The site on this Coenzyme Q-binding protein COQ10 START domain-containing protein, from the Terrabacteria group, poses a problem of fitting a largely nonpolar, uneven surface. A greasy helical stretch lies beside proline-bearing loops and aromatic strand residues, with polar and charged groups mixed in. A binder has to cover the hydrocarbon without leaving those groups short of partners. Every structure and binding effect here is a prediction, as none of these binders has been made or assayed.

Target sequence: MGQRLQEDGIHVTETVTIWRPVTQVYAFWRDFSNLPQIMRHLERVDVLDERHSHWVAKAPAGTTVEWDAEIVADRPDELITWRSREGTGVENAGAVHFNALPGGQGSEVRVELQYNPPGGAVGAAVAKLFGEEPRQQVQEDLHRFKKMMENGKAI

Starting design, a 90-residue minibinder: DDYSEEEEADAARRLYRYLARRYGLELEVFLAIFFRFLRETGADRASAEDYWEYLRRTFPGFPPEDPEEAERLRRYALGAFRFLYRAYRR

Predicted complex (target, then binder):
Amino acid sequence: MGQRLQEDGIHVTETVTIWRPVTQVYAFWRDFSNLPQIMRHLERVDVLDERHSHWVAKAPAGTTVEWDAEIVADRPDELITWRSREGTGVENAGAVHFNALPGGQGSEVRVELQYNPPGGAVGAAVAKLFGEEPRQQVQEDLHRFKKMMENGKAI
Amino acid sequence: DDYSEEEEADAARRLYRYLARRYGLELEVFLAIFFRFLRETGADRASAEDYWEYLRRTFPGFPPEDPEEAERLRRYALGAFRFLYRAYRR
Repeated sequence: MGQRLQEDGIHVTETVTIWRPVTQVYAFWRDFSNLPQIMRHLERVDVLDERHSHWVAKAPAGTTVEWDAEIVADRPDELITWRSREGTGVENAGAVHFNALPGGQGSEVRVELQYNPPGGAVGAAVAKLFGEEPRQQVQEDLHRFKKMMENGKAI
Repeated sequence: DDYSEEEEADAARRLYRYLARRYGLELEVFLAIFFRFLRETGADRASAEDYWEYLRRTFPGFPPEDPEEAERLRRYALGAFRFLYRAYRR
């Protein structure tokens, strides 16, 4: 077993069908500067180079929550994975799986997100207590992404 | 399973939901702010009252002006600290 993106902690997996060719959907995700249009909690993502980016989350005025991330795997039209490196946020990782639907006019997109708060039992306690909130937030983000891709509008 | 622990968990949920509704805060950011608080204060020295004051300094216009609502949120913050801190130490 090689390096896994998943560790003990908070895990969310959600899937959406987008009626656009997989090449378009992948290309949008691969440019990480687009991610704030998908993930509403992000203020901005600055692309630093082919594999590195700096992420800034929305936070109360006068404060910032930010971190660097590295793309770990990138298989065009199939898979993007990344993980956080350093920053003031909770350690996190993600994977996006892309599958072309029959006929080539649609895509299935499966997103896996993982957060690893510091401390021995925090991930399990938070997952038990708040499991619906992060799942619902990701569902809403993916629904918005679907609508944006299908209608050609950015939100 | 302690009633106090259940009340602390409920307090954490209620605090989070208030901040999420009022400030658009997502859970990841809520947690990040808590752990930034621990780092800045010193995890061995941090108290529930320190966390309440940290929230007041961090969120504009917090707590609300209504004294009853403010006191309710204060109690939620104290409970939320105890819930998260206990889990952190486990």

Mutations are always in the binder, and each variant is made from, and compared with, the best design so far, called the template.

## Phe59Val and Arg90Asp

Binder Phe59, in a loop, rests against target Pro60, while the terminal Arg90 touches target Ala121. Changing them to valine and aspartate leaves predicted binding about the same, and the template stays. Valine still reaches the proline, aspartate only grazes the alanine, and other binder contacts around the proline rearrange. Neither large side chain seems essential.

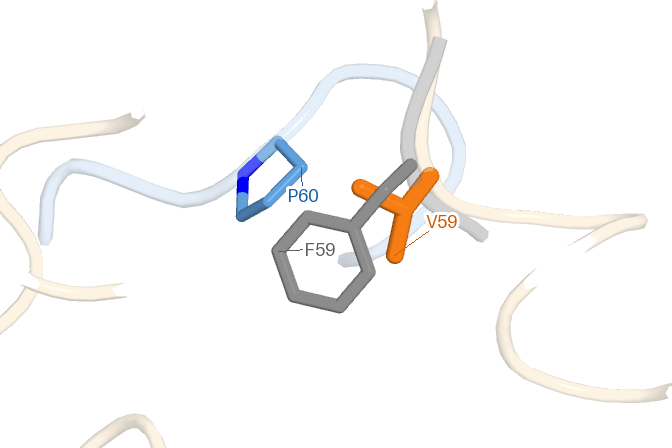
Phe59Val beside target Pro60, with the old side chain gray, the new one orange and target residues blue, as in the other close-ups. Throughout, dashed lines are the polar contacts of just the one model drawn; some don't hold up in repeat predictions, and the text doesn't count them.

## Ala9Leu and Arg17Glu

In the binder's first helix, Ala9 touches target Leu129 and Arg17 forms a salt bridge with target Glu133. The pair of mutations is predicted to diminish binding sharply and is dropped. No reliable pose emerges. Glutamate would face a like charge, and leucine might crowd a close contact, but their effects cannot be separated.

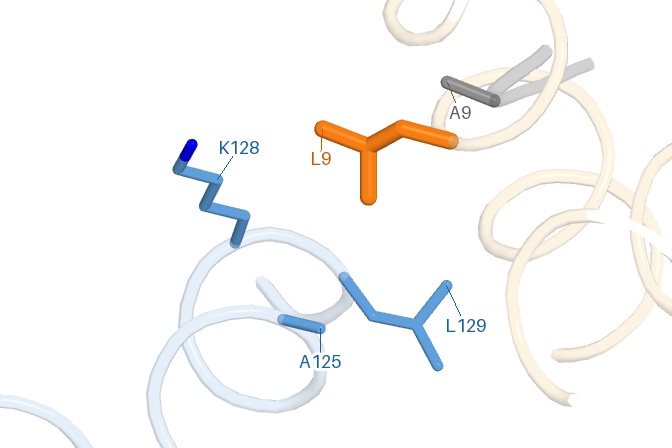
Ala9Leu with target Ala125, Lys128 and Leu129.

## Arg17Glu and Ala87Leu

Here the reversal of the charge facing target Glu133 is paired with leucine in the binder's fourth helix, where Ala87 meets target Val122. This variant is predicted to bind more weakly and is set aside. Its placement is also uncertain. Repulsion from Glu133 would fit both Arg17Glu variants, although that mutation is never tried alone.

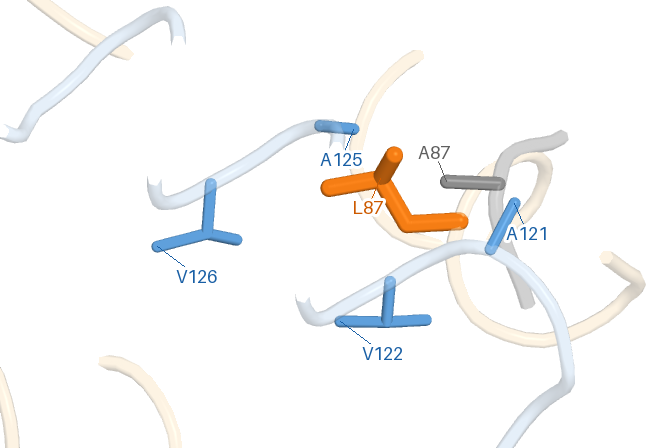
Ala87Leu, with the variant laid onto the earlier design's pose, near target Ala121, Val122, Ala125 and Val126.

## Phe35Ile and Arg39Ser

Phe35, in the binder's second helix, lies against target Pro117, Pro118 and Val122. A turn along, Arg39 hydrogen-bonds to the backbone of target Thr88. Replacing both gives a large predicted loss, so the template is unchanged. With no trustworthy pose, the cause is conjecture: isoleucine lacks the flat face that suits proline rings, and serine is probably too short to reach the threonine.

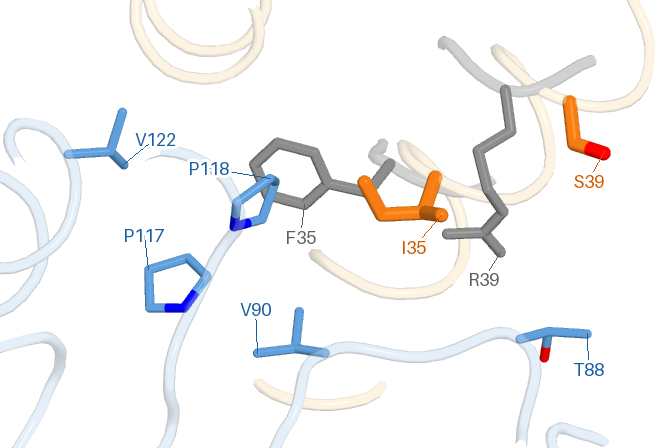
Phe35Ile and Arg39Ser with target Thr88, Val90, Pro117, Pro118 and Val122.

## Ala87Arg

Binder Ala87, the methyl group against target Val122, now becomes arginine on its own. Predicted affinity hardly moves, and the mutation is not kept. The longer side chain extends over target Ala121 and Ala125 as well. There is evidently room here, but covering more surface need not bring a gain.

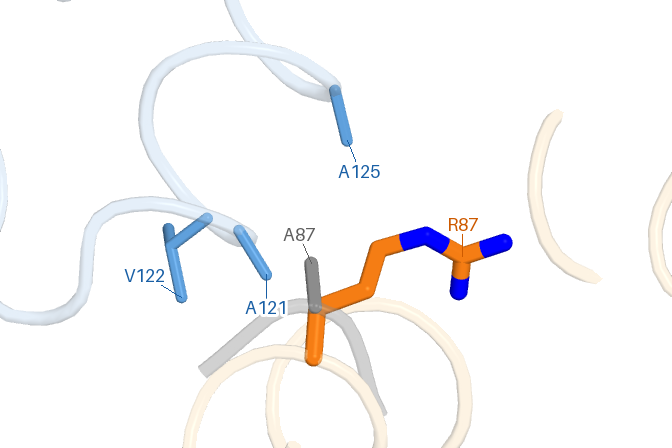
Ala87Arg with target Ala121, Val122 and Ala125.

## Leu27Phe

Leu27, at the start of the binder's second helix, nestles against target Val126, Phe130 and Pro134. Phenylalanine here is expected to reduce affinity, and leucine stays. The variant cannot be placed with confidence. Both residues are hydrophobic, so shape is the likelier problem, with a rigid ring perhaps unable to fit where leucine does.

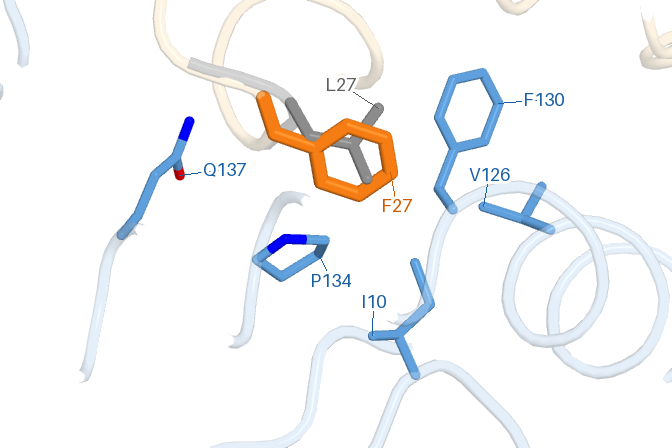
Leu27Phe with target Ile10, Val126, Phe130, Pro134 and Gln137.

## Glu28Phe

Binder Glu28 hydrogen-bonds to target Asn92 and leans on target Tyr115. Swapping it for phenylalanine is predicted to boost binding, and this variant becomes the template. The ring keeps both neighbors and adds target Trp67, Thr88 and Val90. This partly aromatic patch probably gains more from buried hydrocarbon than from a hydrogen bond to a carboxylate that is costly to strip of water. Since the mutation is made alone, the gain belongs to it.

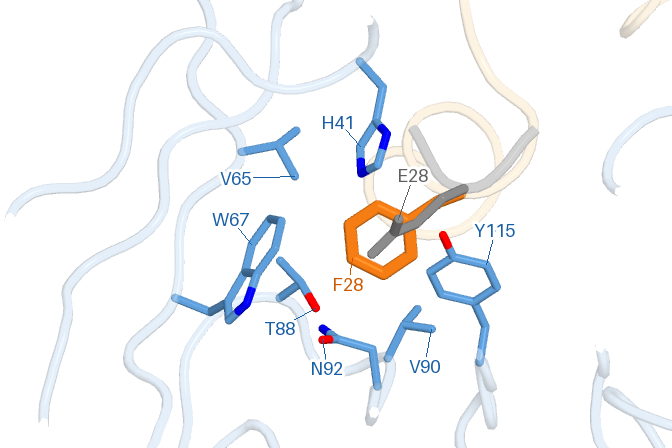
Glu28Phe with target Trp67, Thr88, Val90, Asn92 and Tyr115.

## Phe35Leu

This mutation replaces only the binder ring that covers target Pro117, Pro118 and Val122. It is predicted to destabilize the complex and is not adopted. Leucine finds no lasting contact, the binder shifts, and its Phe28 loses target Thr88 and Asn92. The ring at position 35 seems to help hold the whole helix in place.

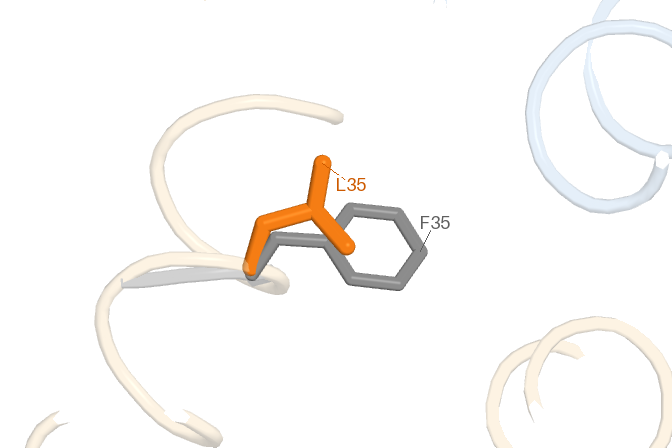
Phe35Leu, with the old binder laid onto the new pose and no target residue close enough to be drawn.

## Arg13Trp

Binder Arg13, though charged, lies along the nonpolar target residues Leu129 and Phe130. With tryptophan in its place, the design is predicted to bind more weakly, so arginine remains. The indole touches the same residues, while the salt bridge from binder Arg17 to target Glu133 disappears. Arginine's flexible stem may already supply enough hydrocarbon, and the bulkier ring may disturb the neighboring fit.

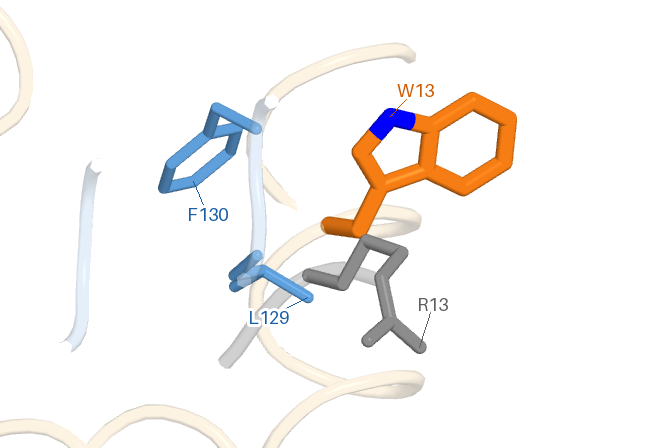
Arg13Trp with target Leu129 and Phe130.

## Ala9Pro and Leu31Ala

Binder Ala9 sits against target Leu129, and Leu31, in the second helix, against target Val126. Together, proline and alanine are expected to reduce affinity severely, and both are discarded. No dependable pose is found. Proline can break a helix, and alanine would remove nonpolar bulk from the interface; either could be responsible.

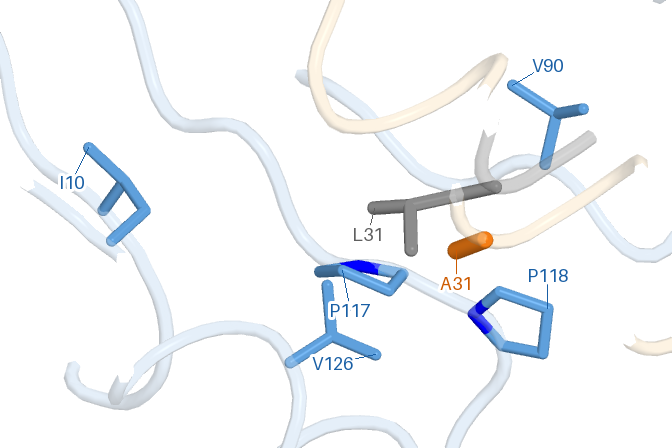
Leu31Ala with target Ile10, Val90, Pro117, Pro118 and Val126.

## Leu31Met and Phe35Met

Methionine replaces both binder Leu31, on target Val126, and Phe35, on target Pro117, Pro118 and Val122. The result is a predicted loss, and the template stands. Met31 moves over to the prolines, Met35 retains only Pro118, and binder Phe28 again lets go of target Thr88 and Asn92. Flexible chains apparently fail to reproduce the original shapes, though the blame cannot be divided.

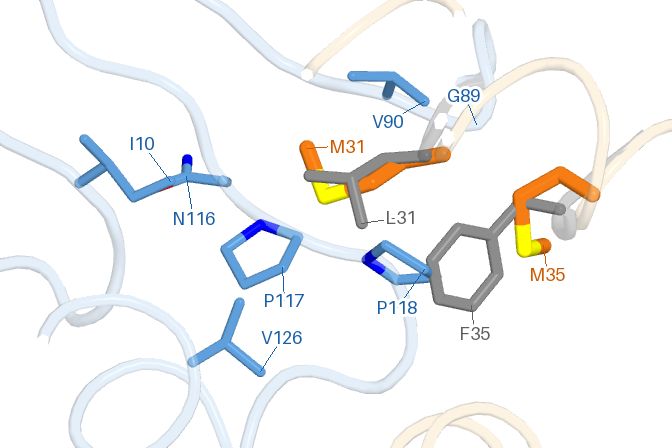
Leu31Met and Phe35Met with target Ile10, Val90, Pro117, Pro118 and Val126.

## Leu27Ala and Phe28Leu

In this template, binder Leu27 touches target Ile10, Phe130 and Pro134, while Phe28 spans the patch from target Trp67 to Tyr115. Shrinking both is predicted to diminish binding, and neither mutation is retained. Ala27 keeps only target Phe130, and Leu28 only Tyr115. A new salt bridge from binder Glu6 to target Lys128 appears as the one from Arg17 goes. The lost nonpolar contact is the likely cost.

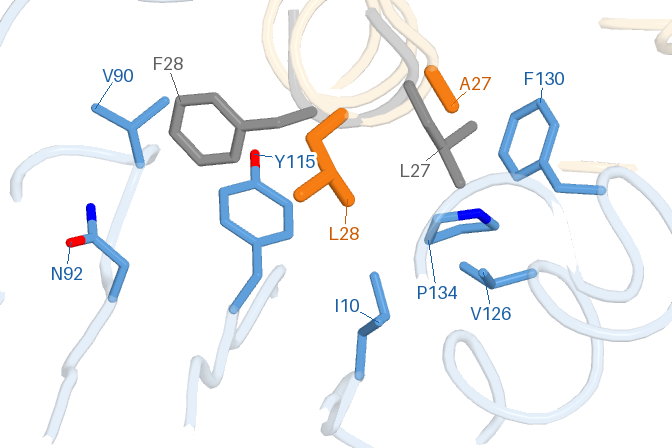
Leu27Ala and Phe28Leu with target Ile10, Val90, Asn92, Tyr115, Val126, Phe130 and Pro134.

## Ala12Phe and Ala87Gln

Ala12, in the binder's first helix, only brushes target Leu129 and Phe130, and Ala87 touches target Val122. The double mutant is expected to enhance affinity and takes over as the template. Phe12 now lies against target Val126, Leu129 and Phe130, while Gln87 covers target Ala121, Val122 and Ala125. Arginine at 87 made the same contacts without a predicted gain, which hints that the ring fills a useful gap, but neither mutation is isolated.

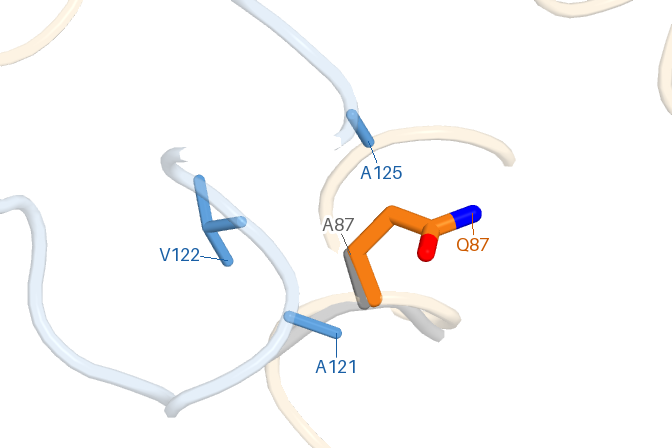
Ala87Gln with target Ala121, Val122 and Ala125.

## Glu26Thr

Glu26, in the loop before the binder's second helix, touches target His41 and Gln137. Threonine makes little difference to predicted binding and is not carried forward. It keeps only the histidine contact. Elsewhere, binder Tyr16 gains a hydrogen bond to target Gln137 and Arg39 loses its bond to target Thr88, so the changes may roughly cancel.

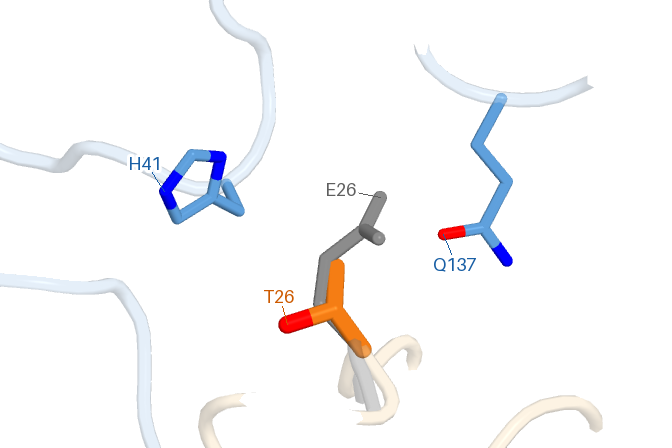
Glu26Thr with target His41 and Gln137.

## Glu26Pro and Leu84Met

The same binder glutamate, beside target His41 and Gln137, becomes proline, and methionine replaces Leu84, a fourth-helix residue that skims target Val122 and Val126. The pair is predicted to destabilize the complex and is left behind. Pro26 keeps only His41, and Met84 settles against Val122. Threonine gave up Gln137 without a predicted penalty, so a stiffened loop is a more plausible cause, especially as nearby binder Leu25 and Val29 lose contacts. The methionine could also contribute.

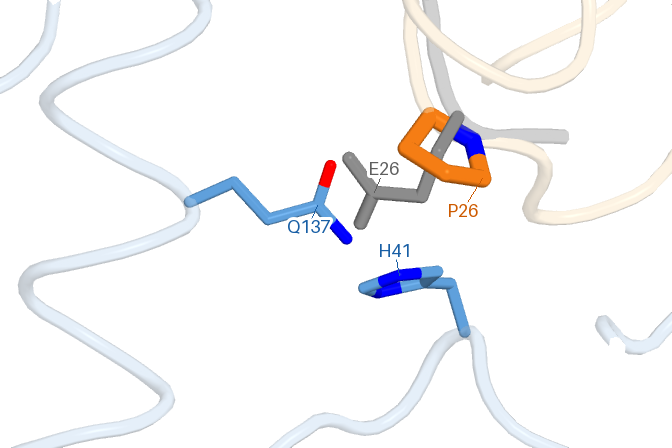
Glu26Pro with target His41 and Gln137.

## Ala32Asn and Phe62Val

Ala32, in the binder's second helix, touches target Val65 and Thr88, whereas the loop residue Phe62 has no consistent target contact. With asparagine and valine, the design is predicted to bind more tightly and becomes the template. Asn32 hydrogen-bonds to target Thr88 and lies against target Val65 and Val90, while Val62 stays off the interface. A small polar group with a ready partner plausibly suits this spot, but an indirect effect of Val62 cannot be excluded.

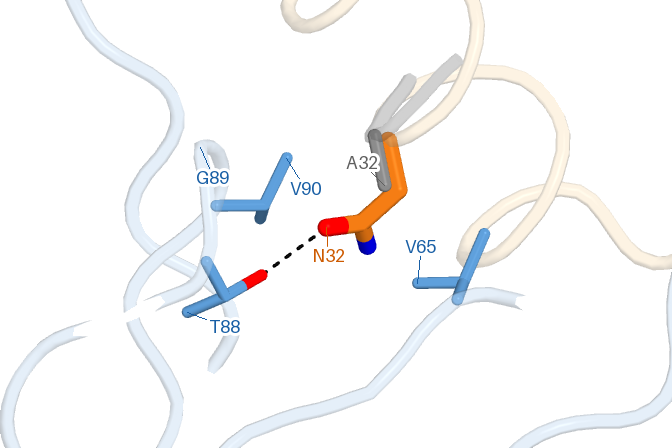
Ala32Asn with target Val65, Thr88, Gly89 and Val90.

## Leu84Ile

Binder Leu84, in only glancing contact with target Val122 and Val126, is exchanged for its isomer. Predicted affinity is essentially unchanged, and leucine is kept. Isoleucine just brushes Val122, which suggests that this position is marginal to the interface with either side chain.

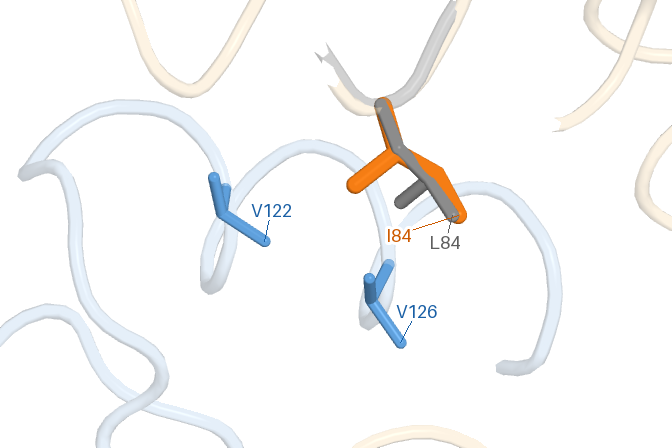
Leu84Ile with target Val122 and Val126.

## Phe12Val and Phe83Tyr

Binder Phe12 covers target Val126, Leu129 and Phe130, and Phe83, in the fourth helix, covers target Ala125 and Leu129. Changing both brings a predicted loss, so the template holds. Val12 no longer reaches Val126, and binder Ala9 loses Leu129. Tyr83 keeps the old contacts but brings a hydroxyl to a nonpolar surface. A reopened gap at position 12 is a reasonable explanation, though the tyrosine may share the cost.

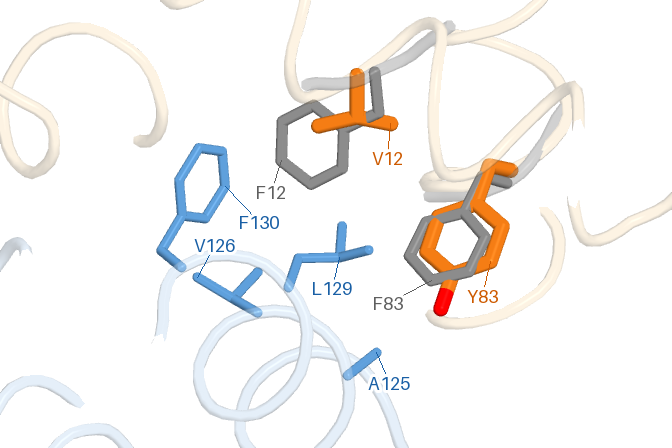
Phe12Val and Phe83Tyr with target Ala125, Val126, Leu129 and Phe130.

## The final design

The best design overall carries Ala12Phe, Glu28Phe, Ala32Asn, Phe62Val and Ala87Gln. It is predicted to bind much more tightly than the starting design, with a confidently modelled interface.

Final sequence: DDYSEEEEADAFRRLYRYLARRYGLELFVFLNIFFRFLRETGADRASAEDYWEYLRRTFPGVPPEDPEEAERLRRYALGAFRFLYRQYRR

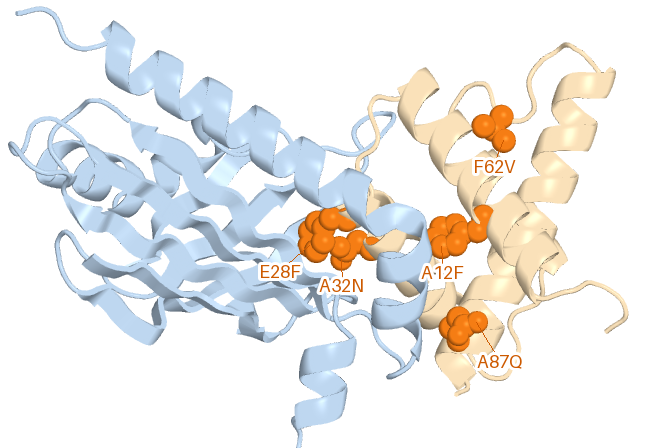
The whole final complex, with the target pale blue, the binder pale orange and side chains that differ from the start as orange spheres.

## What this target wants

The predictions favor a second helix with well-matched nonpolar side chains: binder Leu27 and Leu31 against the target surface around Val126 and Phe130, Phe28 against target Trp67 and Tyr115, and Phe35 over target Pro117 and Pro118. The evidence is cleanest at binder positions 27, 28 and 35, where single mutations point to leucine, a ring and a ring, respectively.

With less certainty, since the mutations came in pairs, they favor binder Phe12 and Phe83 around target Leu129, and Asn32 to hydrogen-bond with target Thr88. Binder positions 26, 59, 84, 87 and 90 each accept at least one replacement with little predicted effect.

The predictions argue against tryptophan in place of binder Arg13, a ring at 27, and aliphatic substitutes for Phe35. Paired mutations also counsel caution with an acid facing target Glu133, proline at binder positions 9 or 26, and trimming the central leucines to alanine. Extra bulk is favored only where the target appears to leave a space of matching shape.